User: The target is a MORN repeat variant from Micromonospora pattaloongensis: MRIEFDDLGWDDAQRAVTADGPVTGEVAEHDGNGKTVALISYQGGFKHGREQRYFPDGTLRYQGEWTHGRGVGVHQAWYASGQLKEERHYSETGRLIQVRRWAEDGTAIGRQRPRPSP

The starting design is a 92-residue minibinder: MSEEEEEKIEKLIEELEEILKELRKAIKKVKDPKEKARLLKKYIEEGERLVEIIKRYLKEGGGEDNGPHYANMLEVTSSRVKLAKKALAALQ

Structure prediction before any mutation:
């Protein structure tokens, strides 16, 4: 069953909660016209699994992965045209490994190296 | 944006988070509706300030190594401010 983002509360541990406790399941956010703008998976009150966000016309704007409130794996953003704009790879511990970017015409933009850890 | 500028902004974000945390504690304890309204107004003010700071930080390419963290903080803070506005309206 889908939970509405605007119905969420937050506890002292910053978990997303409802009257039934910390949220496990898919949370949806809608704009003022009833269009879905986000679908976000939670487990135990933290983001876990997929997060997807949409442009007003329903095309995918952003997609990312989460593990227990930490951004991990591949995170992608698109232009409204549908062209991939940016792709970020995060490790299981949330460290940025690689960033790739494209112009709206699909031309690769120069690679930016993540800042090295100390 | 330079590493020094990023460190300054991230420190400011942390300080504002602590201010908001302390305000939440105070709001829980207060019984007087007038004082509660005053604290809620302060919470909304500081929360909106944090939202704007995080928005600019991310727009300027800051927090690249931990971008999902700051994007999530922005969303949670925005949601908490909205809830505080509802709570304030219910007192009036």
């Amino acid at each position: 069953m889908r939970i509405e983002f605007d119905d969420l509360g937050w506890d002292d541990a910053q978990r997303a909660v409802t009257a039934d406790g910390p949220v496990t399941g898919e949370v949806a956010e809608h704009d003022g016209n009833g269009k879905t703008v986000a679908l976000i998976s939670y487990q135990g009150g933290f983001k876990h699994g997929r997060e997807q966000r949409y442009f007003p016309d329903g095309t995918l704007r952003y997609q990312g992965e989460w593990t227990h409130g930490r951004g991990v794996g591949v995170h992608q953003a698109w232009y409204a045209s549908g062209q991939l704009k940016e792709e970020r790879h995060y490790s299981e511990t949330g460290r940025l490994i690689q960033v790739r970017r494209w112009a709206e015409d699909g031309t690769a933009i120069g690679r930016q190296r993540p800042r090295p850890s100390p | 944006m330079s590493e020094e500028e990023e460190e300054k902004i991230e420190k400011l974000i942390e300080e504002l988070e602590e201010i908001l945390k302390e305000l939440r504690k105070a709001i829980k304890k207060v019984k007087d509706p007038k004082e509660k309204a005053r604290l809620l107004k302060k919470y909304i003010e500081e929360g909106e300030r944090l939202v704007e700071i995080i928005k600019r930080y991310l727009k300027e390419g800051g927090g690249e190594d931990n971008g999902p963290h700051y994007a999530n903080m922005l969303e949670v803070t925005s949601s908490r401010v909205k809830l505080a506005k509802k709570a304030l309206a219910a007192l009036q």

Where do they meet?

Expert: Mostly along the binder's third helix and the loop before it. They lie across the target's aromatic Phe5, Trp10, Trp66 and Tyr90, among charged residues such as Lys47, Arg53 and Arg88. All structures and binding outcomes here come from computation, not measurement. Each round tests a substitution on the incumbent, the best design so far.

User: Binder Val76, in the third helix, rests on the target's Trp10. Hypothetically, would V76I make binding worse or better?

Expert: Better, by prediction, so Ile76 joins the incumbent. It still rests on Trp10, and its extra carbon may cover the ring more fully. Elsewhere, binder Glu64 gains a backbone hydrogen bond to target Arg88, and binder Asn72 settles against target Lys47.

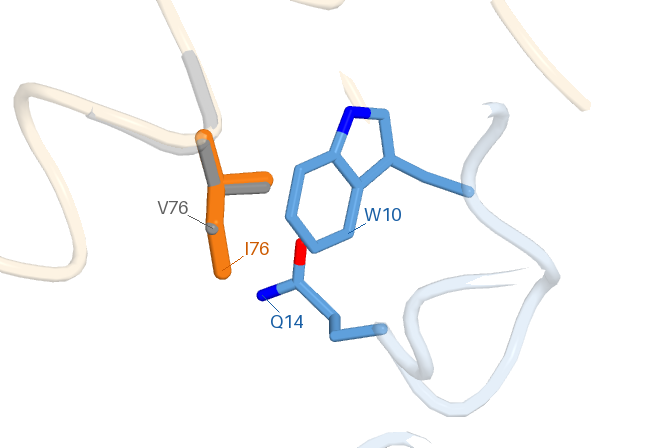
V76I beside target Trp10 and Gln14, with the old side chain gray, the new one orange and target residues blue. Throughout, dashed lines are the polar contacts of just the one model drawn; the description keeps to bonds found in a majority of the models.

User: Binder Asn72, on the same helix, hydrogen-bonds to target Lys47 and lies against it and Trp66. Is N72H something I'd regret ordering?

Expert: Probably; predicted binding gets much worse, and no reliable complex emerges. A histidine ring may be too bulky where the small amide fits.

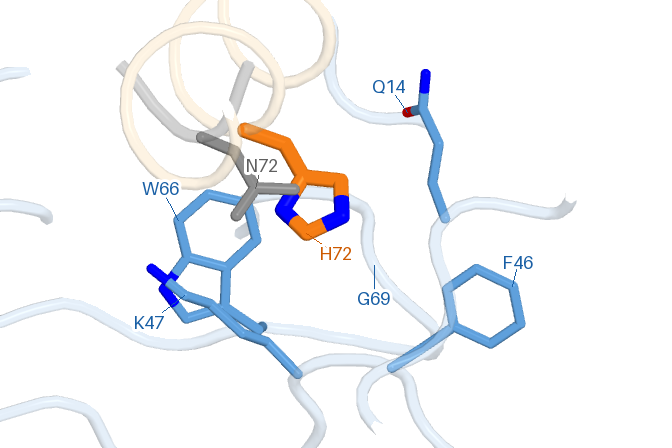
N72H with target Lys47, Trp66 and Gly69.

User: Binder Glu75, mid-helix, touches target Phe5 and forms salt bridges with Lys47 and Arg53, though the target's acidic Glu29 and Glu51 are close. Which direction does binding move with E75Q?

Expert: Sharply downward in the prediction, with no dependable placement of the binder. Glutamine keeps the shape but drops the charge, so the salt bridges seem to outweigh any repulsion nearby.

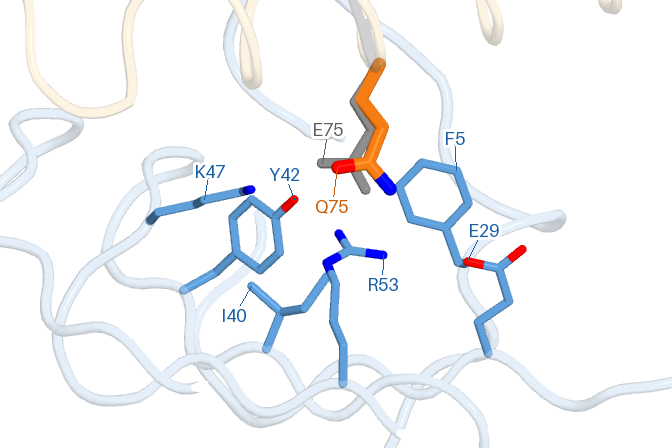
E75Q laid onto the incumbent's pose, with target Phe5, Lys47 and Arg53.

User: Binder Arg80, further along, lies on target Trp10 and hydrogen-bonds to the backbone of Asp11. What consequence does R80Y have?

Expert: Modelled binding becomes far weaker, and the docking is uncertain. A rigid ring probably cannot mimic arginine, which lies along tryptophan while reaching a backbone oxygen.

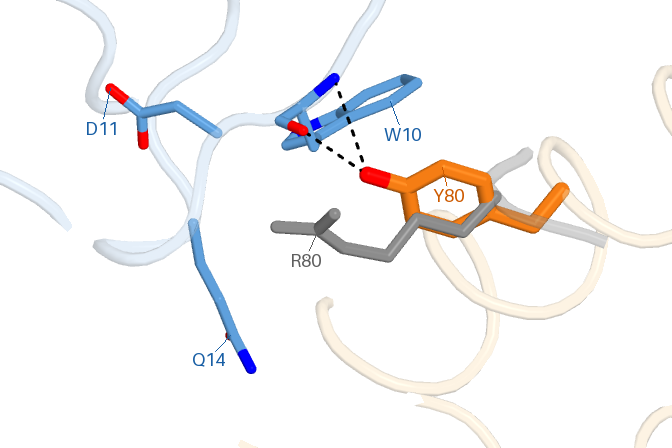
R80Y with target Trp10, Asp11 and Gln14.

User: Binder Leu83, a turn later, only grazes target Leu8, Gly9 and Trp10. Would L83K make binding worse or better?

Expert: Neither, as computed, so leucine stays. Lysine hydrogen-bonds to the backbone of target Asp6 and Leu8, but binder Asn72 loses its hold on target Lys47. The changes may cancel.

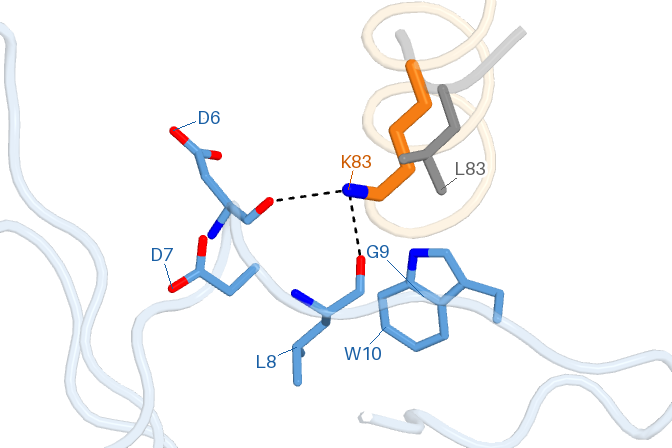
L83K with target Asp6, Leu8, Gly9 and Trp10.

User: Back to binder Glu75, paired with target Lys47 and Arg53 beside Phe5. Would I regret ordering E75M?

Expert: Probably; expected binding gets much worse, with no trustworthy pose. Methionine could suit Phe5 but, like glutamine, offers the basic pair no charge. Both results point to a need for the carboxylate.

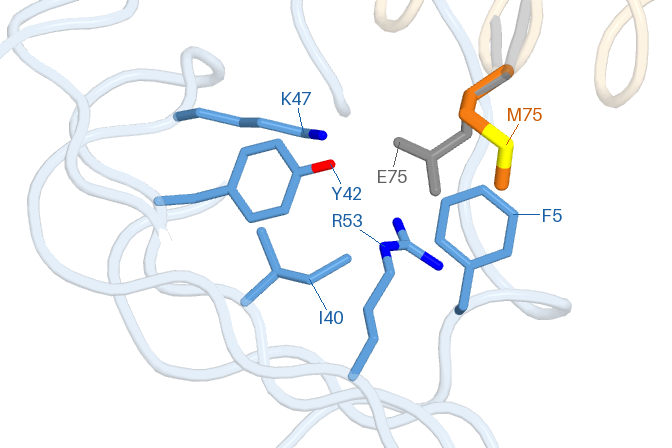
E75M laid onto the incumbent's pose, with target Phe5, Lys47 and Arg53.

User: Binder Asp65, in the loop, lies against target Arg115 and forms a salt bridge with it. Which way does binding move with D65I?

Expert: Steeply downward, the model predicts. Isoleucine touches Arg115 but cannot pair with its charge. Binder Glu64 also loses its salt bridge to target Arg88 and its backbone bond to Tyr90, and binder Asn72 packs less against target Lys47, suggesting a wider disturbance.

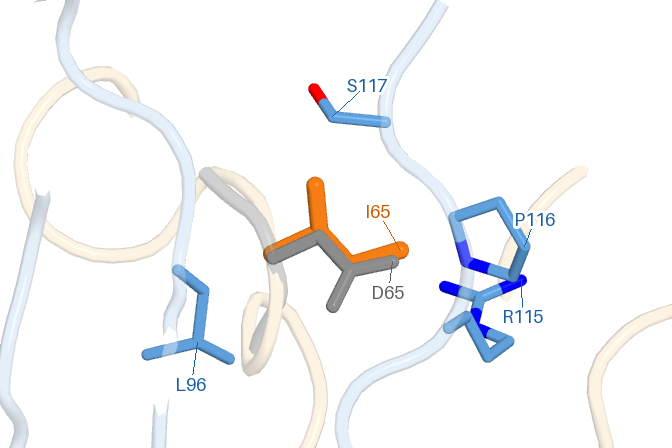
D65I with target Leu96, Arg115 and Pro116.

User: Binder Pro68, early in the third helix, nestles among target Trp66, Gly71, His75 and Tyr90. What does P68V do to binding?

Expert: Predicted binding becomes weaker. Valine keeps the aromatic neighbours but loses Gly71, while the binder's Glu64 bond to target Tyr90 and Asn72 packing on target Lys47 disappear. Proline's compact ring probably fits this hollow better.

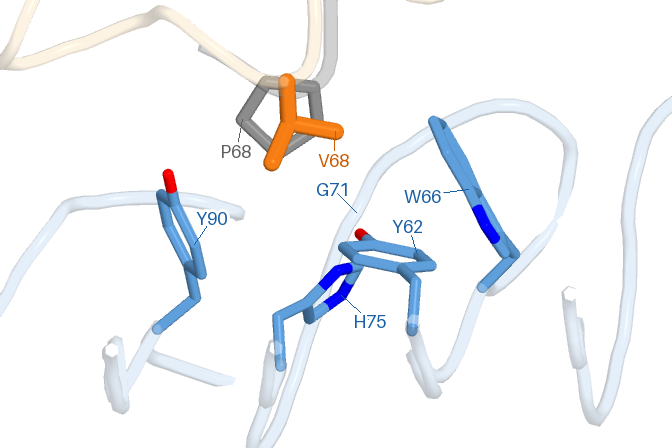
P68V with target Trp66, Gly71, His75 and Tyr90.

User: Binder Lys28, on the first helix, forms a salt bridge with target Asp12. Hypothetically, is K28Q worse or better?

Expert: Worse, by prediction. Neutral glutamine makes no lasting contact with the target, so this outlying charge pair appears to contribute.

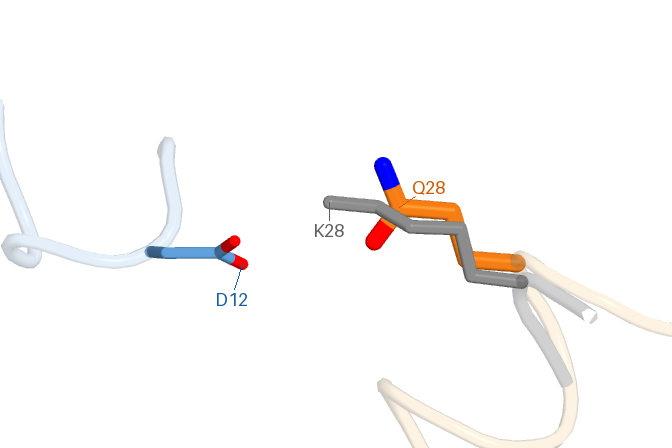
K28Q with target Asp12.

User: Binder Lys55, on the second helix, has no consistent target contact. Is K55E an order I'd regret?

Expert: Not really; computed binding is about unchanged, and the incumbent stands. Glutamate makes no contact either, which likely explains why reversing the charge matters little.

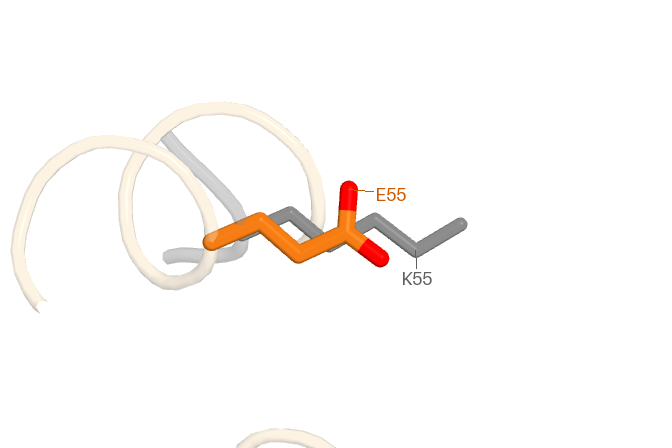
K55E, with no target residue close enough to draw.

User: Binder Arg80 again, with its contacts to target Trp10 and the Asp11 backbone. Which direction does binding move with R80V?

Expert: Downward in the model, though less than with tyrosine. Valine still touches Trp10 but cannot bond to Asp11. Hydrophobic contact alone seems insufficient here.

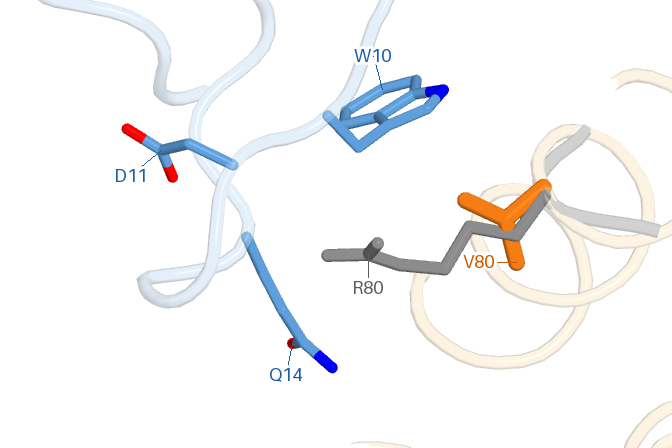
R80V with target Trp10, Asp11 and Gln14.

User: Binder Ser79, in the third helix, sits against target Phe5 and Trp10 and hydrogen-bonds to the latter. What consequence does S79I have?

Expert: Binding is predicted to become far weaker, and no convincing arrangement remains. Aromatic surroundings might seem to invite isoleucine, but it removes the hydroxyl and probably crowds a tight space.

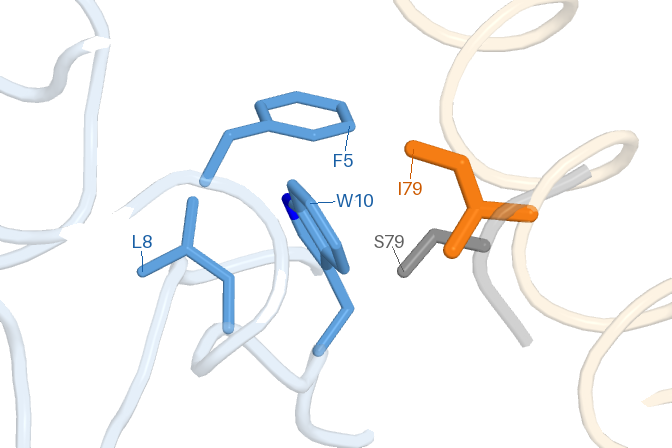
S79I with target Phe5, Leu8 and Trp10.

User: Binder Gly67, at the start of that helix, just brushes target Tyr90. Would G67K make binding worse or better?

Expert: Better, as modelled, and Lys67 is carried forward with Ile76. It forms a salt bridge with target Glu86 and lies along Arg88. That apparently outweighs both the like charge of Arg88 and the loss of binder Glu64's backbone bond to target Tyr90.

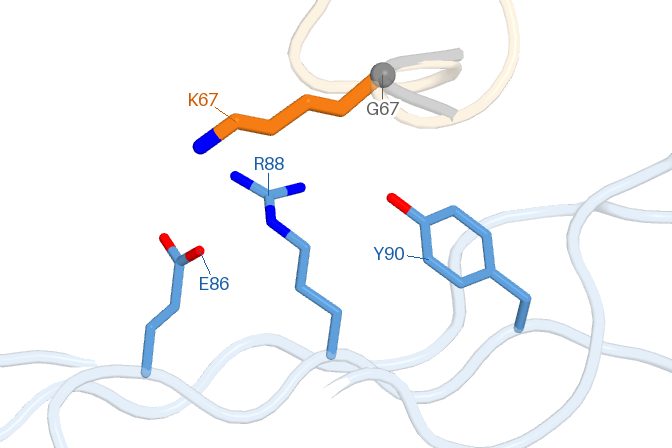
G67K with target Glu86, Arg88 and Tyr90.

User: Returning to binder Lys28 and its salt bridge with target Asp12, would I regret K28R?

Expert: Not really; expected binding is about the same, so lysine stays. Arginine keeps the bridge. Taken with the glutamine result, this suggests that positive charge matters more than shape.

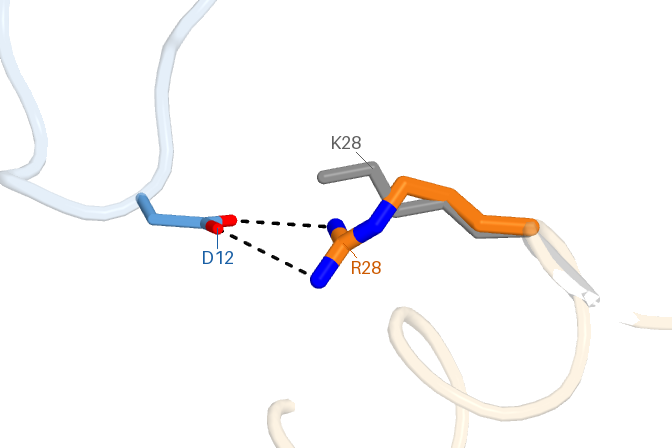
K28R with target Asp12.

User: Binder Lys67 now pairs with target Glu86 and leans on Arg88. Where does binding go with K67P?

Expert: Far downward, by prediction. Proline touches target Arg88 and Tyr90 but gives up the salt bridge. Binder Pro68 also loses target His75, and binder Arg80 loses a hydrogen bond to target Gln14, so consecutive prolines may shift the whole helix.

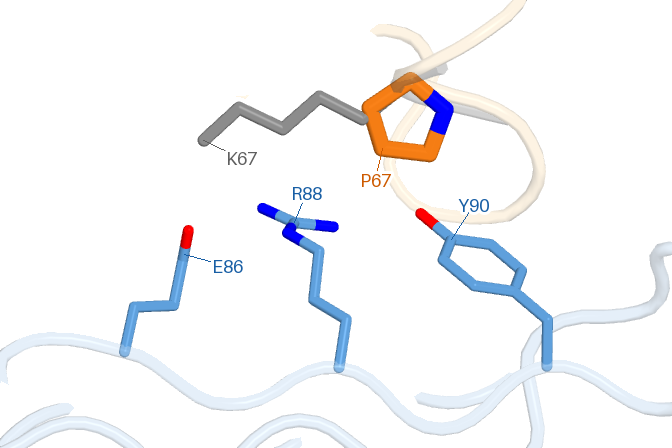
K67P with target Glu86, Arg88 and Tyr90.

User: Binder Ser78, in the third helix, makes no lasting contact with the target. What consequence does S78A have?

Expert: Essentially none; computed binding is unchanged, and serine stays. Alanine also stays clear of the target, so the hydroxyl looks dispensable.

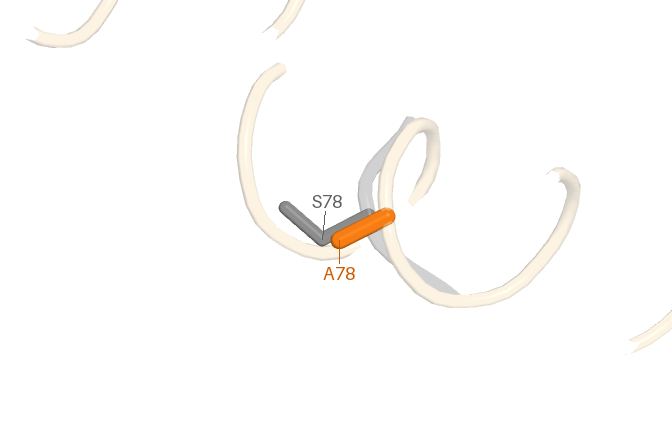
S78A, with no target residue close enough to draw.

User: Binder Lys86, late in that helix, hardly reaches target Asp6. Hypothetically, would K86R make binding worse or better?

Expert: Neither, in the prediction, so it is not kept. Arginine adds a hydrogen bond to the Asp6 backbone, but an exposed bond at the rim may be worth little.

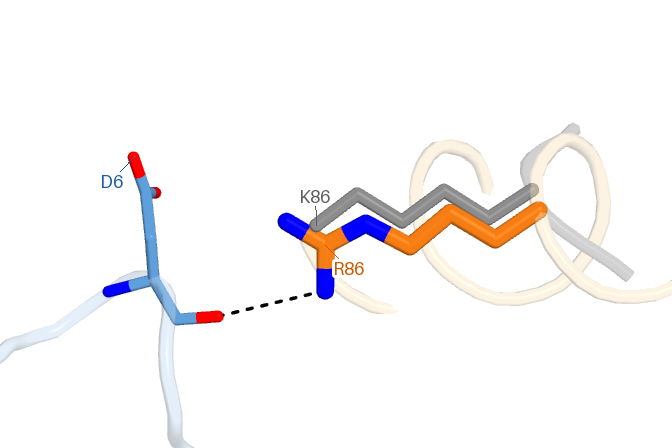
K86R with target Asp6.

User: Which design comes out best overall?

Expert: The one carrying G67K/V76I, predicted to bind far better than the start, with a confidently modelled interface: MSEEEEEKIEKLIEELEEILKELRKAIKKVKDPKEKARLLKKYIEEGERLVEIIKRYLKEGGGEDNKPHYANMLEITSSRVKLAKKALAALQ

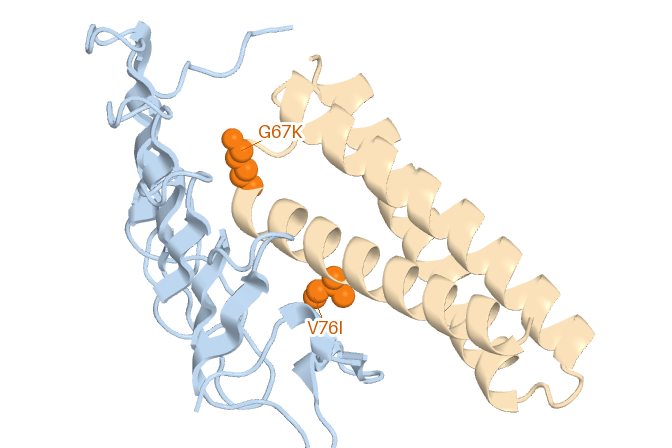
The final complex, with the target pale blue, the binder pale orange and the side chains that differ from the start as orange spheres.

User: So what does this target want from a binder?

Expert: The predictions favor a closely fitted helix with well-placed charges. At its centre they favor binder Glu75 against target Lys47 and Arg53, and compact residues beside the aromatic rings: binder Pro68 by Trp66 and Tyr90, Asn72 by Lys47 and Trp66, and Ser79 by Phe5 and Trp10. Target Trp10 also suits binder Ile76, along with Arg80, which reaches the Asp11 backbone.

Around that core, they favor positive charge on the binder at 67 for target Glu86 and at 28 for target Asp12. They also favor keeping Asp65 in the loop, although its pairing with target Arg115 is not evident in the final model. Binder Glu64 pairs with target Arg88 and Arg101, and binder Lys82 with target Asp6, but neither is tested by substitution.

The predictions argue against neutralizing 28, 65 or 75, adding bulk at 72 or 79, replacing Pro68 with valine, putting proline at 67, or trading Arg80 for a hydrophobic or aromatic residue. Binder positions 55, 78, 83 and 86 tolerate the substitutions tried, but extra hydrogen bonds at the rim bring no predicted gain.